# Fitting an antibody to a surface of tyrosines, amides and positive charges

How do you grip a surface that is comfortable in water? This site on an XRE family transcriptional regulator from Bacillota is mostly helical, and it mixes tyrosine rings with glutamines, lysines and an arginine. An antibody has to cover the rings while compensating the polar groups for any water they lose.

All structures and binding outcomes here are computed predictions, not measurements.

Target: MITLRIAELLEEKNLTRYWLAQQTGIKYQTIDGYYKNKIVRYDSYILDKICHALHCTPAELFYYDDEES

Starting antibody Fv: VH: QVQLVQSGAEVKKPGSSVKVSCKASGGSFDKFIISWVRQAPGQGLEYLGEVAAKYDETNYNKKFKGRVTITADKSTSTAYMELSSLRSEDTAVYYCARGIYFDDDDDDDFAYWGQGTMVTVSS VL: DVVMTQSPLSLPVTLGQPASISCRSSQSLLNLNGENLLNWFQQRPGQSPRRLIYKASNRDSGVPDRFSGSGSGTDFTLKISRVEAEDVGVYYCMQNLALPITFGQGTKLEIK

Backbone model:
């Protein structure tokens, strides 16, 4: 399963979803959806702003878990 | 209408703790961020930290890290700020203020403030 | 921490005259969406702070139109076109781009 590591990165940096919303200018509800991995179609504009705010690359942001259940 | 009502004034001895409450009414509390700001007599404003009530997600000003604990109780629509190991320089008025409302309704960042709670630390 | 510097710190003004308060931040307050995360507050004697302006230039509901905010990046200004007696108090700028949130030192507005 493909997921985003937003929660992990924010925790590592001692930052919040609120901070990320303010920094990116993206609405809190949208940030929360990405944070919770409730997104199935990724917006490249949103991903770009999140990577800029967190000072990370898309490779650091994405996680692939190929566990089968 | 959103209102924030704080607990009453407190007099404390150095080394003790104080816990100030902030009760919110007039909105969906679990969609609020509650921030805490203090003002020493005749001085300016200083941010302590915040809590996002829905998730208990907190952020603390590093100046106070280890002494400040901020919590939220959704069942009573009340946020709390506890400051431990009190010193005389902690004498201040402590305010709660409402941060962002999670729904797309408005830009209410610090638009609503409590009335303030005077905390006096003296021996 | 982002340092917010206000000037002047004391501002005596004649009733009906304009007033101008400057706020400078140690770094740009523009977010990635081009918004300036700078708020202005008024604190009347004995009262809690009241937000006047958000995102540098947006006046809150119920705030008289004699108040206006301008500026971008690191330099911001609050203007009062005609000072009234009720405007006495201390004015603060605040940034909410970086954690921790920080305030200017305050500008005390007084009637001469």
């Amino acid at each position: 399963m493909i997921t985003l590591r937003i929660a992990e990165l924010l925790e590592e940096k001692n930052l919040t979803r609120y901070w990320l919303a303010q920094q990116t200018g993206i609405k809190y509800q949208t940030i929360d959806g990405y944070y919770k991995n409730k997104i199935v179609r990724y917006d490249s504009y949103i991903l770009d702003k999140i990577c800029h705010a967190l000072h990370c690359t898309p490779a650091e942001l994405f996680y692939y878990d190929d566990e089968e259940s | 209408q959103v209102q924030l009502v704080q607990s009453g004034a407190e007099v404390k001895k150095p080394g003790s703790s104080v816990k100030v409450s902030c009760k919110a009414s007039g909105g969906s509390f679990d969609k609020f961020i509650i921030s805490w700001v203090r003002q020493a007599p005749g001085q300016g404003l200083e941010y302590l930290g915040e809590v996002a009530a829905k998730y208990d997600e907190t952020n603390y000003n590093k100046k106070f890290k280890g002494r400040v604990t901020i919590t939220a109780d959704k069942s009573t629509s009340t946020a709390y700020m506890e400051l431990s190991s009190l010193r005389s320089e902690d004498t201040a008025v402590y305010y709660c203020a409402r941060g962002i409302y999670f729904d797309d309704d408005d830009d209410d960042d610090f638009a609503y403030w409590g009335q303030g709670t005077m905390v006096t630390v003296s021996s | 921490d982002v340092v917010m510097t206000q000037s002047p710190l004391s501002l005596p003004v004649t009733l009906g005259q304009p007033a101008s308060i400057s706020c400078r931040s140690s770094q740009s307050l523009l977010n990635l969406n081009g918004e300036n995360l700078l708020n202005w507050f008024q604190q009347r004697p004995g009262q809690s702070p009241r937000r006047l302006i958000y995102k540098a230039s947006n006046r809150d509901s119920g705030v008289p139109d004699r108040f206006s905010g301008s500026g971008s990046g690191t330099d911001f200004t609050l203007k009062i076109s005609r000072v009234e007696a009720e405007d006495v108090g201390v004015y603060y700028c605040m940034q909410n781009l970086a954690l921790p949130i920080t305030f200017g030192q305050g500008t005390k507005l007084e009637i001469k």

HC and LC mark the antibody's heavy and light chains, each numbered sequentially, and residues without a chain label belong to the target. Each mutant is built on and compared with the template, the best design so far.

## 1. HC Asp104→Pro

HC Asp104, in CDR-H3, lies against Lys27 and forms a salt bridge with it. What is the impact of proline on binding strength?

Result: Predicted binding strength decreases, and the template stays.

The mutant cannot be placed reliably on the target. Losing the charge pair is a likely cause, though proline may also bend the loop.

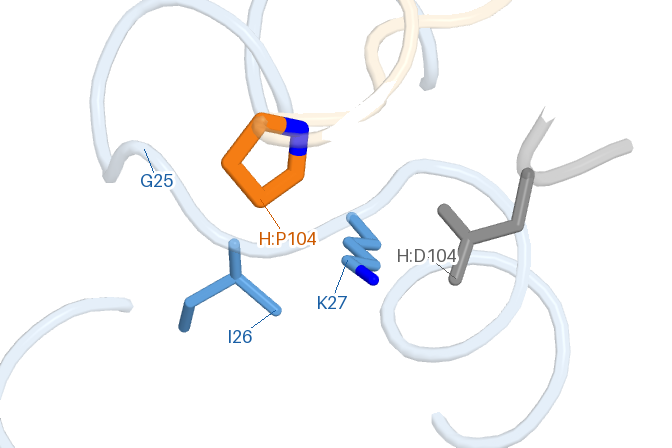
HC Asp104→Pro overlaid on the template's pose, with the old side chain gray, the new one orange, and target residues Gly25, Ile26 and Lys27 blue. In every panel, a dashed line is a polar contact in that particular model; the text follows the consensus of the predictions, so the two can differ.

## 2. HC Glu57→Leu

In CDR-H2, HC Glu57 touches Thr16 and pairs with the charge of Arg17. Does the leucine mutant lose or gain affinity?

Result: It loses a great deal of predicted affinity and is set aside.

No dependable binding pose emerges. Leucine has similar bulk but no charge, so it probably leaves Arg17 facing a greasy group in place of a partner.

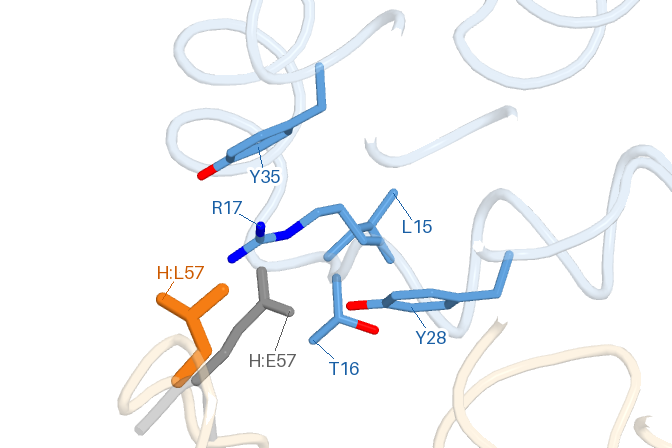
HC Glu57→Leu overlaid on the template's pose, near Thr16, Arg17 and Tyr28.

## 3. HC Ile100→Ala

HC Ile100, in CDR-H3, rests against Tyr18. Does trimming it to alanine do anything to binding?

Result: Not really. The prediction is about the same, and the template keeps isoleucine.

Alanine still reaches Tyr18, which suggests that the larger side chain adds little to this contact.

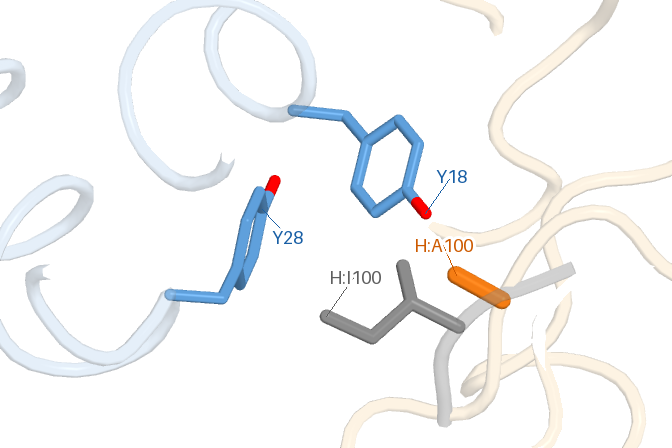
HC Ile100→Ala beside Tyr18 and Tyr28.

## 4. HC Phe102→Leu

Further along CDR-H3, HC Phe102 leans on Tyr28. How does leucine change affinity?

Result: It probably leaves modelled affinity unchanged, and phenylalanine stays.

Leucine meets Tyr28 too. Hydrophobic bulk appears to be enough here, with or without a ring.

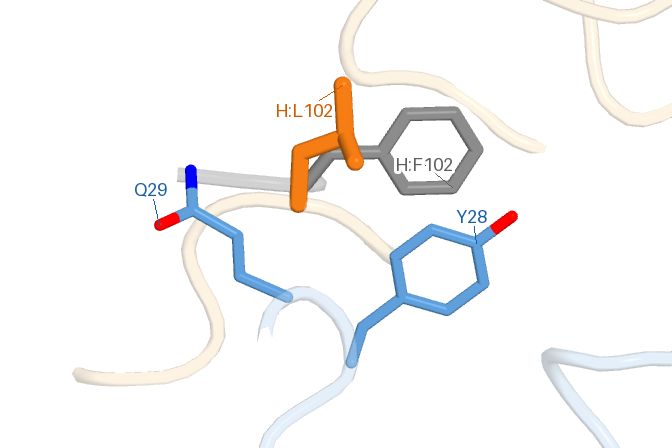
HC Phe102→Leu with Tyr28 and Gln29.

## 5. HC Asp104→Phe

Back at HC Asp104, the salt bridge partner of Lys27, what does an aromatic ring do to binding strength?

Result: Computed binding strength decreases sharply, so aspartate remains.

The bound arrangement is uncertain. Proline and phenylalanine both remove the negative charge, a plausible shared cause, and the large ring may add crowding.

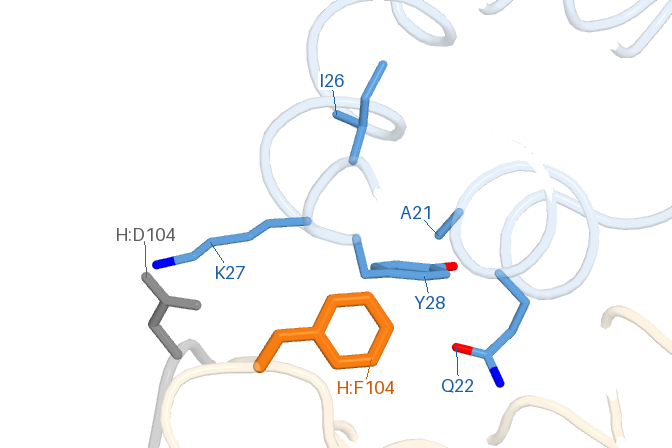
HC Asp104→Phe overlaid on the template's pose, near Gln22, Lys27 and Tyr28.

## 6. HC Ile100→Tyr + LC Asn31→Tyr

HC Ile100 contacts Tyr18. In CDR-L1, LC Asn31 hydrogen bonds to the backbone of Gln22 and touches Gln23. With tyrosine at both positions, is affinity lost or gained?

Result: Predicted affinity falls steeply, and neither substitution is kept.

There is no trustworthy pose to inspect. Either ring could be too large, or the backbone hydrogen bond could be missed, but this pair cannot separate those possibilities.

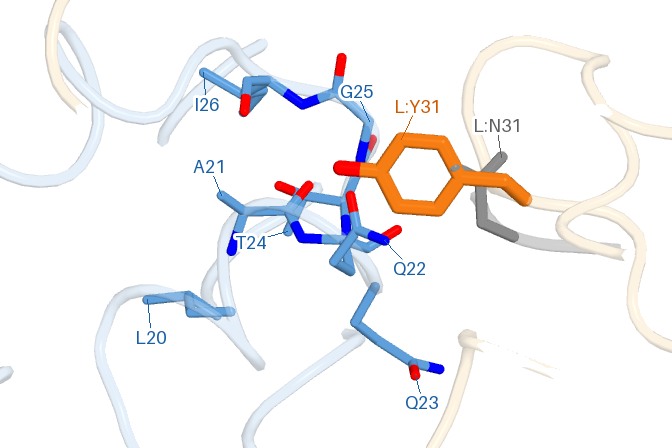
LC Asn31→Tyr overlaid on the template's pose, near Gln22, Gln23 and Thr24.

## 7. HC Ile100→Ala + LC Leu32→Phe

While HC Ile100 touches Tyr18, LC Leu32 of CDR-L1 nestles among Gln23, Thr24, Lys49, His52 and Ala53. Its backbone hydrogen bonds to Lys49 and to the backbone of Gln23. Does this pair affect binding at all?

Result: Yes, it greatly weakens predicted binding. The template stands.

The mutant finds no convincing pose. Since HC Ile100→Ala was neutral alone, suspicion falls on LC Phe32, whose flat ring may not fit where a branched leucine does.

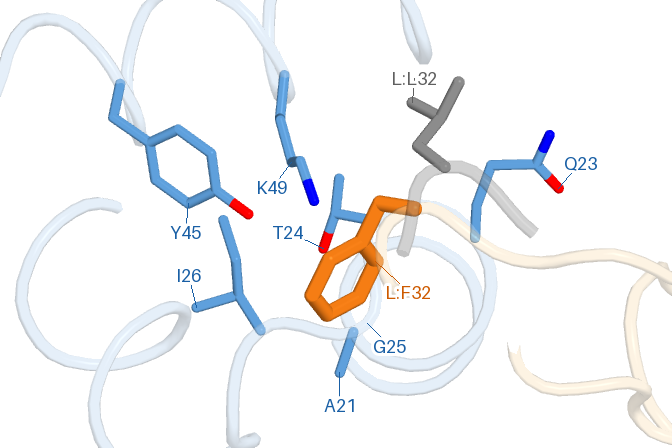
LC Leu32→Phe overlaid on the template's pose, near Gln23, Thr24, Tyr45 and Lys49.

## 8. LC Asn33→Ala

LC Asn33, also in CDR-L1, sits against Gly25 and hydrogen bonds to Tyr45 and Lys49. How does alanine change affinity?

Result: It probably raises affinity, according to the prediction, and this mutant becomes the template.

Alanine only grazes Thr24 and Gly25, so the contacts alone do not explain the gain. Perhaps the old hydrogen bonds did not repay the cost of stripping water from the amide.

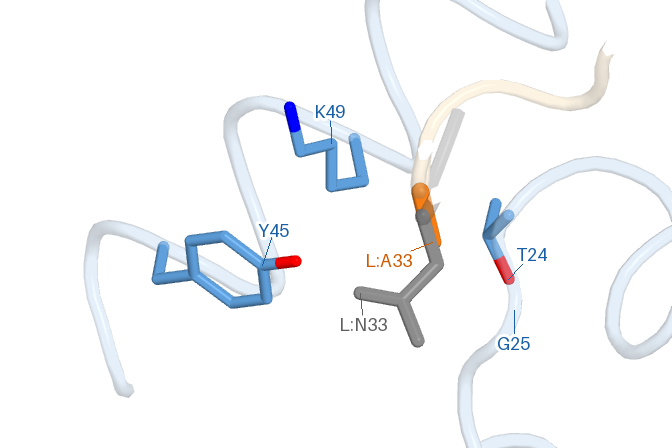
LC Asn33→Ala with Thr24, Gly25, Tyr45 and Lys49.

## 9. HC Ile33→Phe + HC Lys54→Gly

HC Ile33, in CDR-H1, touches Tyr18. HC Lys54, in CDR-H2, holds its positive charge near that of Lys36. What is the impact of replacing both?

Result: Predicted binding strength increases, and both substitutions join the template.

HC Phe33 spans Tyr18 and Tyr28, while HC Gly54 makes no lasting contact. HC Asp56 gains a salt bridge to Arg17, and HC Glu57 now hydrogen bonds to Thr16 and lies against Arg17. HC Tyr55 gives up its Arg17 contact and its hydrogen bonds to Asp32 and Lys36. Broader aromatic packing, relief of repulsion or both could be responsible.

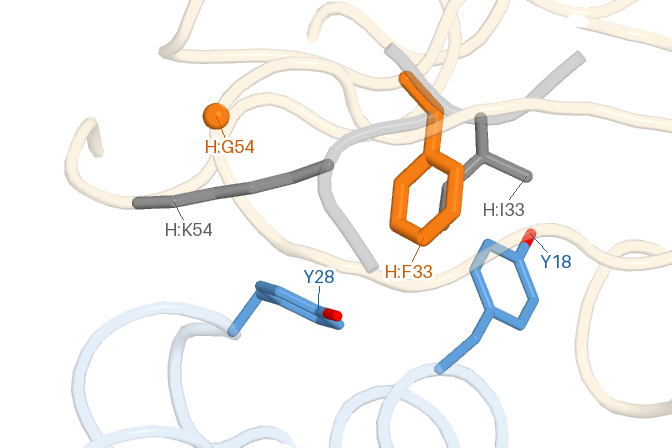
HC Ile33→Phe + HC Lys54→Gly, shown with Tyr18 and Tyr28.

## 10. HC Phe33→Tyr

HC Phe33 now contacts Tyr18 and Tyr28. Does the antibody lose or gain affinity when that ring carries a hydroxyl?

Result: It loses modelled affinity, so phenylalanine stays.

Tyrosine keeps Tyr18 but lets go of Tyr28. HC Glu57 also leaves Tyr28, and the salt bridge from HC Asp56 to Arg17 disappears, although HC Asp109 gains a hydrogen bond to Tyr18. Making room for the hydroxyl may shift the neighbouring loops.

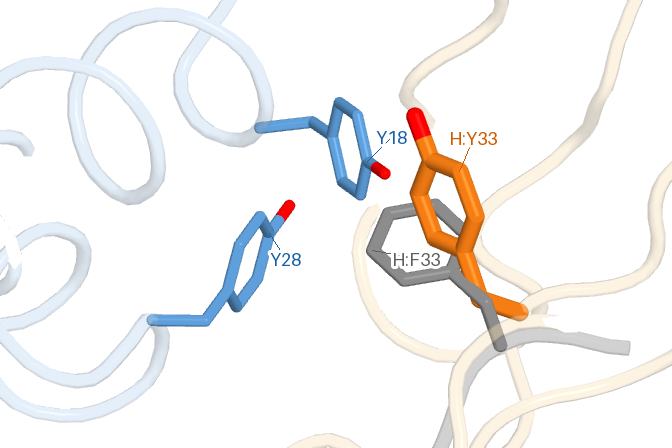
HC Phe33→Tyr beside Tyr18 and Tyr28.

## 11. LC Leu32→Gly

In this template, LC Leu32 touches Gln23, His52 and Ala53, and its backbone bonds to Gln23 and Lys49. Does removing the side chain do anything to binding?

Result: Yes, predicted binding is far weaker, and leucine is retained.

The antibody no longer settles into a clear pose. Glycine probably leaves a gap and loosens the backbone. Together with the phenylalanine mutant, this suggests a niche suited to leucine's size and shape.

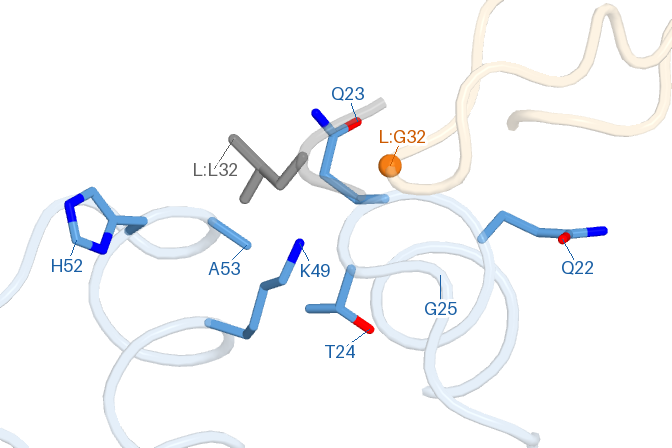
LC Leu32→Gly with Gln23, Lys49, His52 and Ala53.

## 12. HC Tyr101→Pro

HC Tyr101, in CDR-H3, has no consistent contact with the target. How does proline change affinity?

Result: It is expected to raise affinity, and proline enters the template.

Proline itself only brushes Tyr28. Elsewhere, HC Asp56 gains a salt bridge to Lys36 while nearing the like charge of Asp32, HC Glu57 meets Tyr18, and HC Ile100 loses contact with Tyr28. The benefit is probably indirect, with proline holding the loop in a suitable shape.

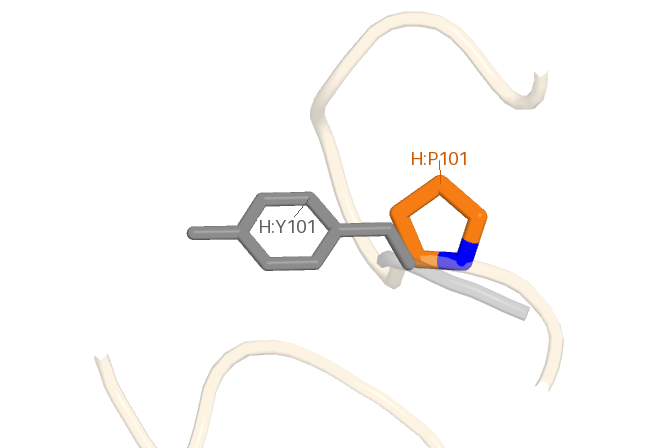
HC Tyr101→Pro, with no target residue near enough to be drawn.

## 13. HC Asp103→Leu

HC Asp103, in CDR-H3, lies against Gln29. What effect does leucine have on binding strength?

Result: Computed binding strength is essentially unaffected, and aspartate stays.

Leucine keeps the Gln29 contact, and LC Leu97 picks up Gln22. The negative charge seems dispensable beside this neutral partner.

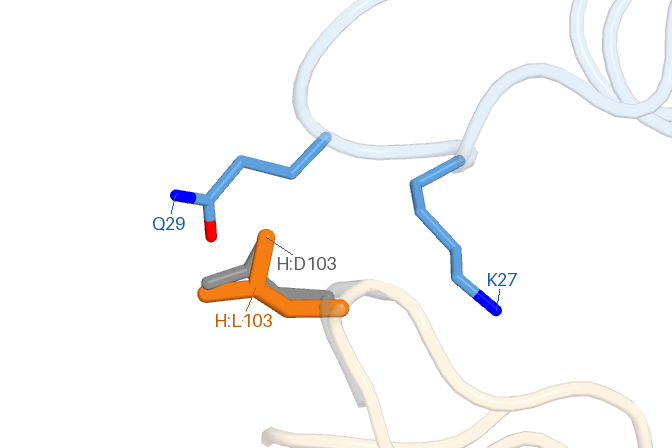
HC Asp103→Leu with Lys27 and Gln29.

## 14. LC Leu97→Gly

LC Leu97, in CDR-L3, rests on Gln23. Does the glycine mutant lose or gain affinity?

Result: Neither gain nor loss is predicted, so the template is unchanged.

Glycine hydrogen bonds to Gln23 through its backbone. LC Asn96 now uses its own backbone to bond to Tyr18, LC Leu99 reaches Thr16, and HC Glu57 stops packing against Tyr18. These exchanges may roughly cancel.

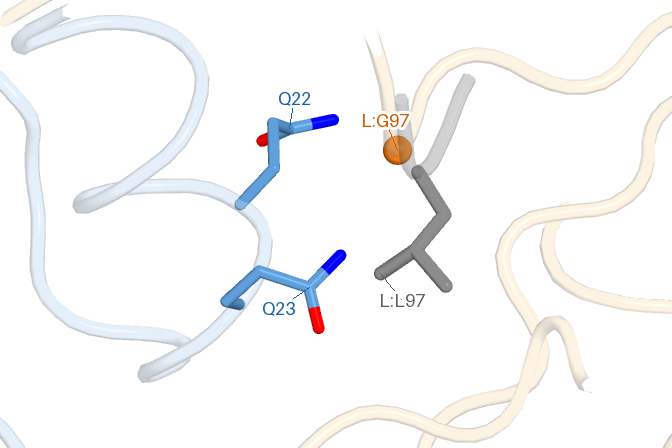
LC Leu97→Gly beside Gln22 and Gln23.

## 15. HC Tyr55→Trp + LC Leu37→Ile

HC Tyr55, in CDR-H2, covers Tyr28 and Asp32, and LC Leu37, in CDR-L1, touches Gln22. Do these substitutions alter binding at all?

Result: Yes, they weaken predicted binding, and neither is carried forward.

Tryptophan contacts Gln29 instead, and isoleucine scarcely reaches Gln22. Among other shifts, HC Phe33 loses Tyr18, HC Asp56 loses its salt bridge to Arg17, and HC Glu57 takes its place near the negative Asp32. Either change of shape could have disturbed the fit.

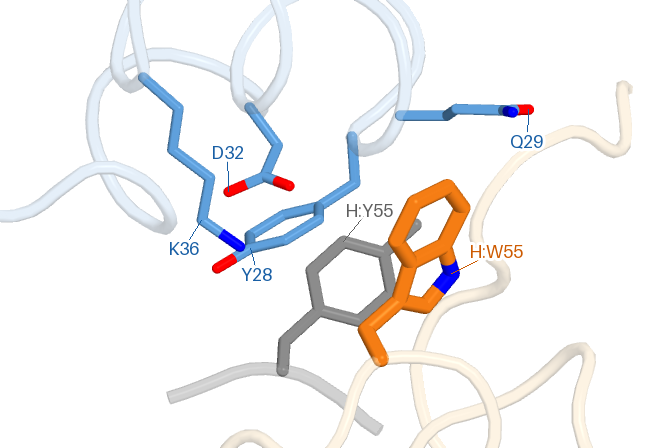
HC Tyr55→Trp with Tyr28, Gln29, Asp32 and Lys36.

## The best design in the series

Mutant 12 ranks highest, with a confidently modelled interface and far better predicted binding than the start. It carries HC Ile33→Phe + HC Lys54→Gly + HC Tyr101→Pro + LC Asn33→Ala.

Its sequence: VH: QVQLVQSGAEVKKPGSSVKVSCKASGGSFDKFFISWVRQAPGQGLEYLGEVAAGYDETNYNKKFKGRVTITADKSTSTAYMELSSLRSEDTAVYYCARGIPFDDDDDDDFAYWGQGTMVTVSS VL: DVVMTQSPLSLPVTLGQPASISCRSSQSLLNLAGENLLNWFQQRPGQSPRRLIYKASNRDSGVPDRFSGSGSGTDFTLKISRVEAEDVGVYYCMQNLALPITFGQGTKLEIK

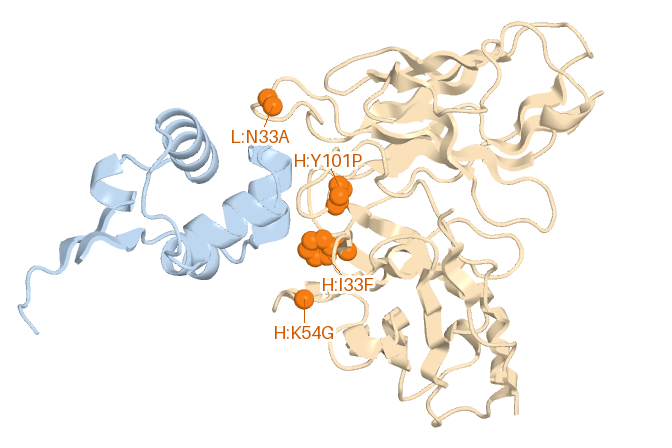
The final complex, with the target pale blue, the antibody pale orange, and side chains that differ from the start as orange spheres.

## What this target wants

The predictions favor hydrophobic cover for Tyr18 and Tyr28, with acids facing the nearby positive charges. Phenylalanine at HC position 33 reaches both rings, helped at Tyr28 by HC Tyr55 and HC Phe102. HC Glu57 pairs with Arg17, and HC Asp56 with Arg17 and Lys36. HC Asp104 also looks worth keeping, although its early salt bridge to Lys27 is not among the final contacts.

On the light chain, they favor LC Leu32 tucked against Gln23, His52 and Ala53, with a small alanine next to it at LC position 33. In CDR-H3, proline is preferred at HC position 101, probably for loop shape. There is latitude for alanine at HC position 100, leucine at HC position 102 or 103, and glycine at LC position 97.

They argue against nonpolar replacements for HC Glu57 or HC Asp104, a hydroxyl on HC Phe33, and glycine or probably phenylalanine in place of LC Leu32. A positive charge facing Lys36 may also be best avoided, though that evidence comes only from a paired substitution.